# Changing an antibody Fv against a Rhizobiaceae Tat pathway signal sequence domain protein

Target, a Tat pathway signal sequence domain protein from Rhizobiaceae: MTYFSRFAFAACVALVTAGAARAQDAAAPAGLSIELNEIAPSEKGCKLTFVAGNALAHSLSKVSFEFVLFDQKGLVERMAVLDFRDLPAGKTKVRQFDLPGTKCEAVKSLLINDAPTCVGEGVDKSACMTDLKTGSKSAVELKG

Starting Fv, with its heavy chain (HC) and light chain (LC) each numbered sequentially: VH: EVQLVESGGGLVQPGGSLRLSCAASEFTISSSWMSWVRQAPGKGLEWVSVIYSGGITLYADSVKGRFTISRDSSKNTLYLQMNSLRAEDTAVYYCARDYTINVLGYWGQGTLVTVSS VL: DIQMTQPPSPLFASVGDRVTITCRASQSIGDELAWYQQKPGKAPKLLIYKISDLQSGVPSRFSGSGSETEFTLTISSLQPDDFATYYCQQQYGRHWTFGQGTKVEIK

Predicted complex (target, then binder):
């Protein structure tokens, strides 16, 4: 009976309405995603390319992140606030930044330490850091 | 207008301690990069310490291990705890705001610290 | 640490003169160079950031130029209000440093 009831209740292989609702809630930690897609030398410094996604229910009209650059000894070398501008809900944006005077090979890793600007209708100030996902497709790690 | 008001300076003996305060108005202190900069009598400017918006701190080598920068968001106030004070720490101490564009755009009027036996 | 070197003080000038103050960094600092003005008994005041960008409210007679390690603050026609000490500063490295200052005095 229990075995059949679970099987019958799970007959919607599509994760039953309650299960689907639970799975959607559990499978979608609502947050931002920031991926370091490329770090490459530029004419006067080091160019960073990010892919930014917004899985929040609300659009962001302004978001900026405080980045920490660590040198090869693991020391804080440089701090920068990078303006990711708007991130509409459910959208993915590419953002590029040039850091004049920075040599890319001197950067061991990056950290997103804070979101000094996090603005959107219905958006709590902490939303840009809460459940933030970070990643990198480069040799330089991005932590958050 | 942004205003920064330092307080807590005074006369202290070598080896002593002081805590400087900087009360901020018209902006949220934790949304900015905040610095202490000092100027010995008749001398130039020397950067002392910074606290970034996310709470990371850096110090000049001359004060590292002796000075601690901190903030209290509920009071919108920046602090500099100065321990093991030396005669060469005698200076006017300015609190300064960087609106996260890598420039000290707003300065307080300073508070004098004198370290003398 | 990145050393910032300014020419010896004082620099004597008259009202109406074109005044040029130089600043040299011990290594490349990109564009992270600012200029400050300070009068006796007062806090420093930001004039220029990112080498050449004028802070709001700063007169257009002030300009900045340079790149990499060599930077210049220029006052195109010196006014009585411009007699002060001028500091360059870098925020490129983890330790921020100022030049020793250049005092502009009446000739």

All structures and outcomes here were predicted by computer, and none was measured.

## CDR-L3 and CDR-H2

The first mutant carried LC Y92R in CDR-L3. Its template, the starting design, could not be placed reliably on the target, so the tyrosine had no known partners. The sequence containing LC Y92R was predicted to bind more loosely. Its position was also uncertain, leaving no contacts to explain the loss.

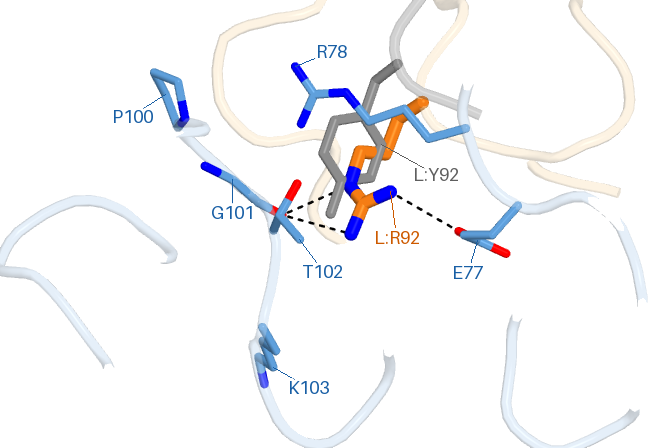
LC Y92R near target R78, P100 and G101, with the old side chain gray, the new one orange and target residues blue. These views use one predicted model apiece and draw its polar contacts as dashes; only those that persist from model to model count as bonds in the text.

The next mutant combined HC S53N, G54K and I56E in CDR-H2, where none of the old residues had an established contact. The template was predicted to remain the better binder. This more polar loop found no definite site, and the three changes could not be judged separately.

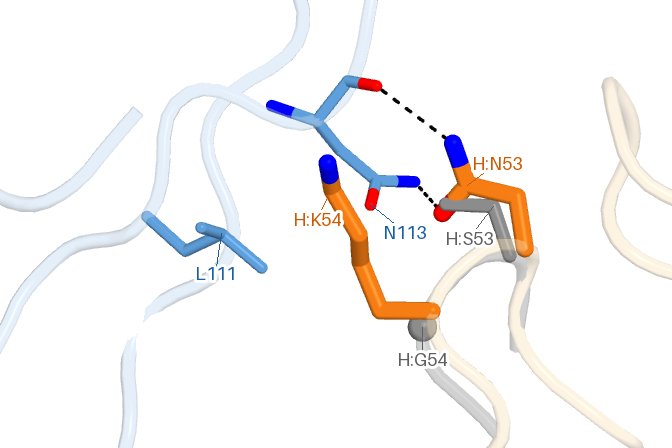
HC S53N and G54K near target L111 and N113, with the old binder laid onto the new pose.

HC Y52K replaced an aromatic ring in the same loop, also without known partners, with a flexible, positively charged side chain. Relative to the template, it made the modelled interaction weaker. No dependable pose emerged to show why.

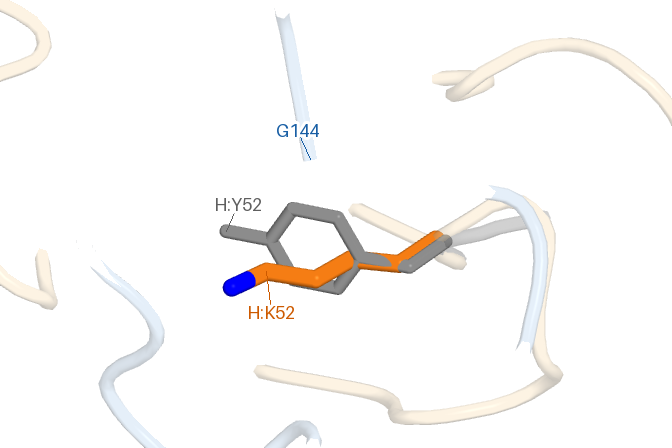
HC Y52K near target G144, with the old binder laid onto the new pose.

## CDR-H1 and the light-chain loops

HC W33F shrank a ring in CDR-H1, while LC E32Q removed a charge from CDR-L1. Neither original residue had a contact that could be trusted. The mutant showed poorer predicted binding. Its placement stayed unresolved, and either change could have been responsible.

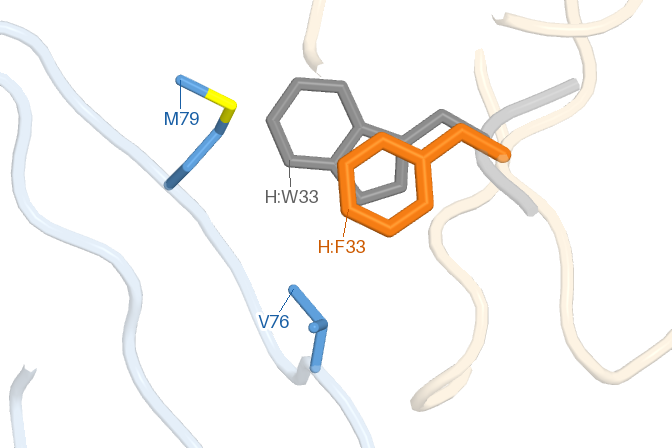
HC W33F near target V76 and M79, with the old binder laid onto the new pose.

HC S31T added a methyl group in CDR-H1, and LC G93Y put a large ring on a CDR-L3 glycine, again at positions with no assigned partners. The computed outcome against the template was a loss. Replacing glycine can restrict a loop's shape, but there was no reliable complex in which to check that idea.

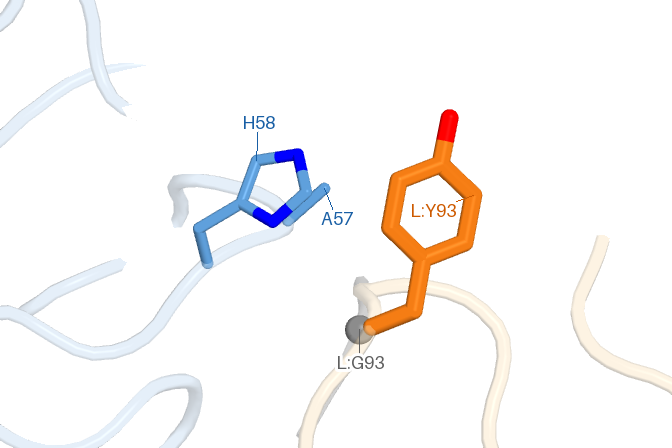
LC G93Y near target A57 and H58, with the old binder laid onto the new pose.

## CDR-H2 and its neighbouring loops

HC S53K exchanged a small hydroxyl side chain, whose contacts were unknown, for a long cationic one. This sequence was predicted to hold the target more loosely. It too lacked a settled pose, so the cause was unclear and the starting design remained the template.

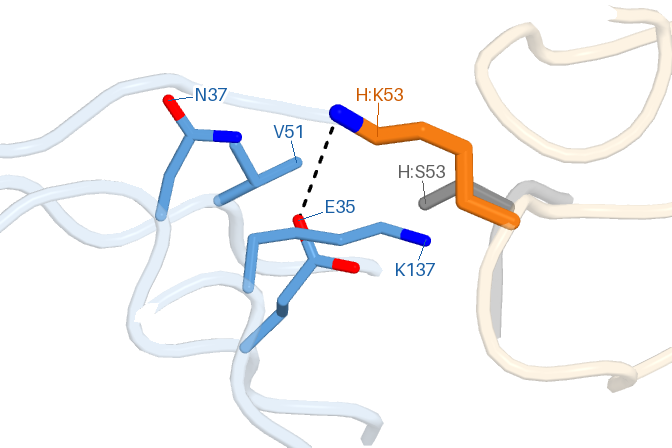
HC S53K near target E35, N37, V51 and K137, with the old binder laid onto the new pose.

The next mutant joined HC I56M in CDR-H2, HC L104D in CDR-H3 and LC R94K in CDR-L3. None of the old residues had defined contacts. The template was outperformed by a large margin in the prediction, and all three changes were carried forward.

The Fv now had a credible site. HC M56 lay against target V76 and M79, LC K94 grazed target L75 and V76, and HC D104 made no consistent contact. Unbranched, flexible methionine may have fitted that hydrophobic patch better than isoleucine, though no change was tested alone and none could take the credit.

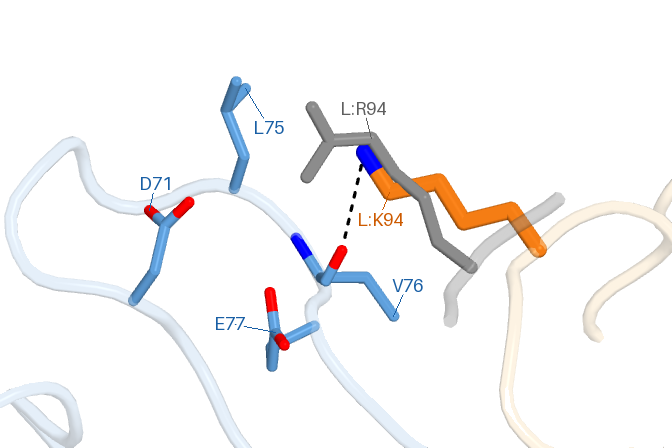
LC R94K beside target D71, L75, V76 and E77.

HC Y52N and S53R were then made together. In the new template, HC Y52 rested on target M79. HC S53 hydrogen-bonded to target E66 and D114, with its backbone also bonding to E66. The pair made the predicted interaction much weaker, and the defined pose disappeared.

Asparagine would offer the methionine little nonpolar surface. Arginine might seem a natural partner for two acids, but it may have been too long for a site where serine and the backbone approached closely. Either effect could have accounted for the loss.

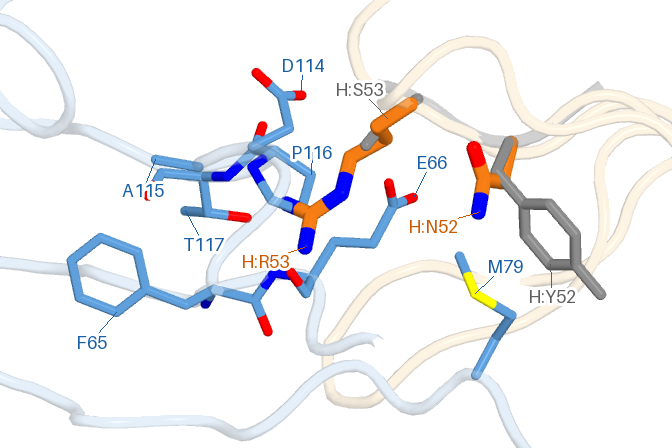
HC S53R and Y52N near target E66, M79 and D114, with the mutant laid onto the template's pose.

## Contacts at target E66 and R78

Another mutant paired HC S31M with W33F. HC S31 only brushed target P116, whereas HC W33 hydrogen-bonded to target E66 and covered target M79, A80 and V81. The mutant showed far poorer predicted binding and could no longer be placed with confidence. Phenylalanine is smaller than tryptophan and lacks its ring NH, so it probably gave up both packing and the hydrogen bond. The bulkier HC M31 may also have contributed.

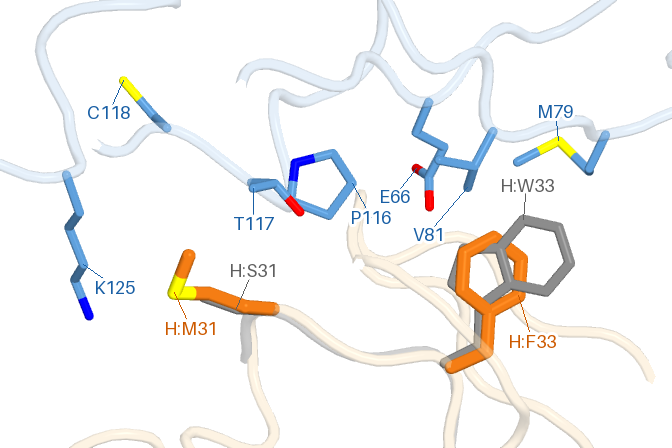
HC W33F and S31M near target E66, M79, V81 and P116, with the mutant laid onto the template's pose.

LC Y92R was tried again, this time on the current template. Here the tyrosine packed against target R78 and G101 and hydrogen-bonded to the G101 backbone. The computed result was a large loss, with no reliable pose remaining. Arginine removed the aromatic ring and would have brought a positive charge close to target R78, a likely source of repulsion. This single change had now fared worse in both backgrounds.

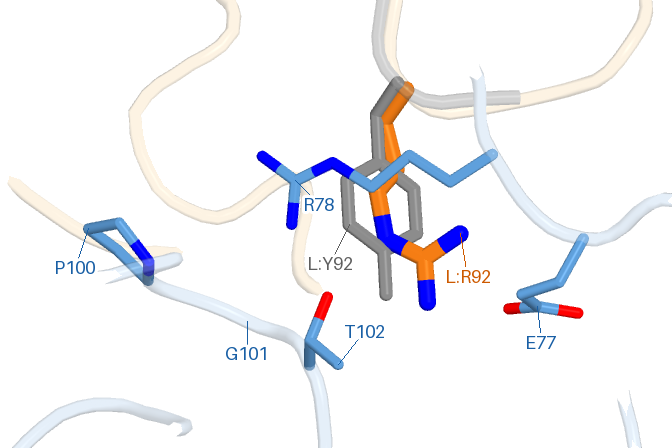
LC Y92R near target R78, P100 and G101, with the mutant laid onto the template's pose.

## CDR-H3 and CDR-L2

HC V103S made a CDR-H3 residue smaller and more polar. The valine had no persistent contact with the target. The sequence containing this change was predicted to bind more tightly and became the template.

The serine made no steady contact either, but nearby HC I101 left target D83 and packed against target P116. A proline ring is a better partner for isoleucine than a charged aspartate, so the gain may have come indirectly, through a shift of the loop.

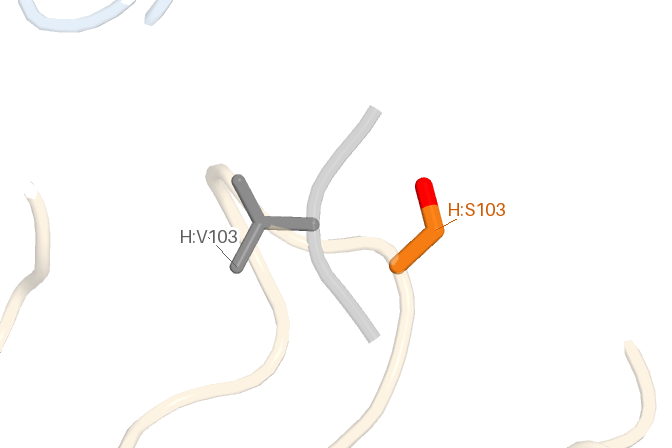
HC V103S, with no target residue close enough to be drawn.

LC I51V removed a single carbon from a CDR-L2 residue that also had no regular contact with the target. The template was predicted to be the better binder by far. The valine likewise stayed out of steady contact, yet HC I101 moved from target P116 back to D83. That reversal supported the idea that the placement of HC I101 mattered, although the contacts did not explain how so small a change had such a large effect.

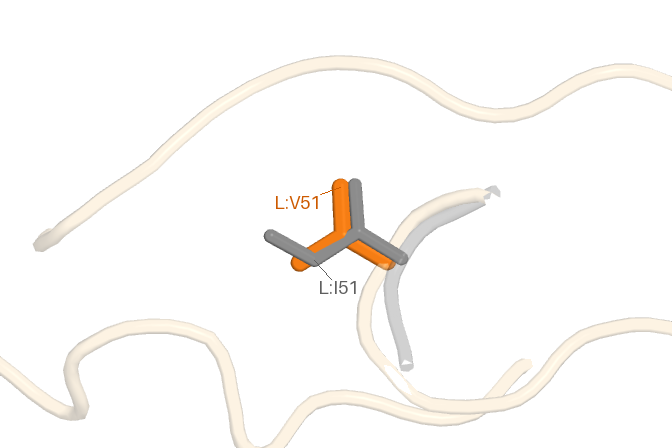
LC I51V, with no target residue near enough to be shown.

## CDR-H1, CDR-H2 and CDR-L1

HC S31T, HC S53R and LC D31H were combined next. HC S31 lightly touched target P116 and K125, HC S53 held its hydrogen bonds to target E66 and D114, and LC D31 lay against target P100. Together the changes made the modelled interaction much weaker, and the pose became uncertain.

Every mutant that enlarged HC S53, whether to asparagine, lysine or arginine, had fared worse, which suggested a need for a small residue there. The other two changes could still have shared the blame.

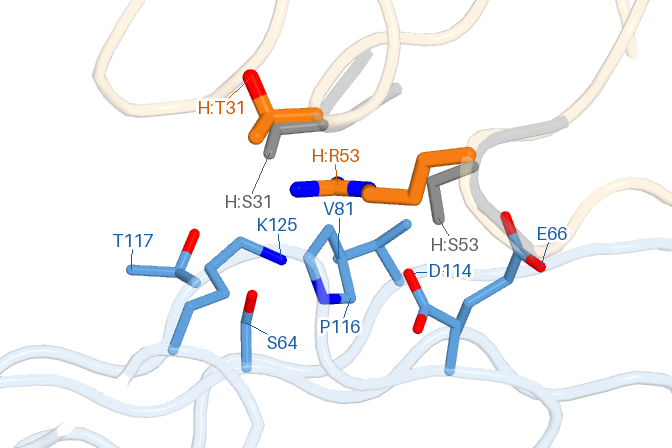
HC S53R and S31T near target E66, D114, P116 and K125, with the mutant laid onto the template's pose.

HC L58F in CDR-H2 was paired with LC E32D in CDR-L1. The leucine had no lasting contact, while the glutamate formed a salt bridge with target R78. This mutant showed better predicted binding, and both changes were kept.

HC F58 reached target V76, the shorter LC D32 preserved the salt bridge, and LC K94 gained a hydrogen bond to the backbone of target V76. Fuller coverage of that valine was a plausible reason for the gain, but the two changes were not separated.

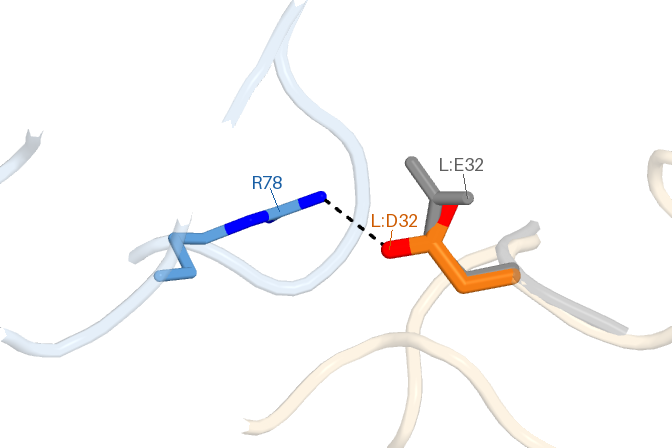
LC E32D beside target R78.

## What the target wants from a binder

That last mutant was the best design overall, with a confidently modelled interface and far better predicted binding than the start. It carried HC I56M, L58F, V103S and L104D, together with LC E32D and R94K.

Final sequence: VH: EVQLVESGGGLVQPGGSLRLSCAASEFTISSSWMSWVRQAPGKGLEWVSVIYSGGMTFYADSVKGRFTISRDSSKNTLYLQMNSLRAEDTAVYYCARDYTINSDGYWGQGTLVTVSS VL: DIQMTQPPSPLFASVGDRVTITCRASQSIGDDLAWYQQKPGKAPKLLIYKISDLQSGVPSRFSGSGSETEFTLTISSLQPDDFATYYCQQQYGKHWTFGQGTKVEIK

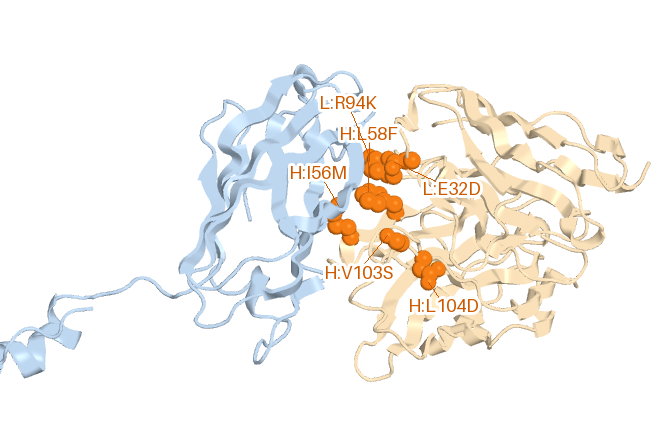
The final complex, with the target pale blue, the binder pale orange and the side chains that differ from the start as orange spheres.

The predictions favored hydrophobic and aromatic side chains over the target strand containing M79 and V81 and the adjoining V76. HC W33 covered target M79 through V81, HC Y52 lay on M79, HC M56 spanned target V68, V76 and M79, and HC F58 met V76. HC T100 and I101 packed on target V81, with I101 also reaching P116.

Around this patch, the favored design had closely matched polar partners. Target E66 bonded to HC W33, HC S53 and the backbone at HC S53 and G54, while the serine also engaged target D114. HC S31 bonded to target K125, and LC K94 to the backbone of target V76. Target R78 was met by an acid at LC 32 and by the ring of LC Y92, which also bonded to the backbone of target G101, while LC D31 rested on target P100.

The clearest changes to avoid were arginine at LC 92 and valine at LC 51, each a large predicted loss on its own. The predictions also favored keeping HC W33, Y52 and S53, though that evidence came from combined changes or uncertain poses. Serine was preferred to valine at HC 103, which, like LC 51, influenced predicted binding without steadily touching the target.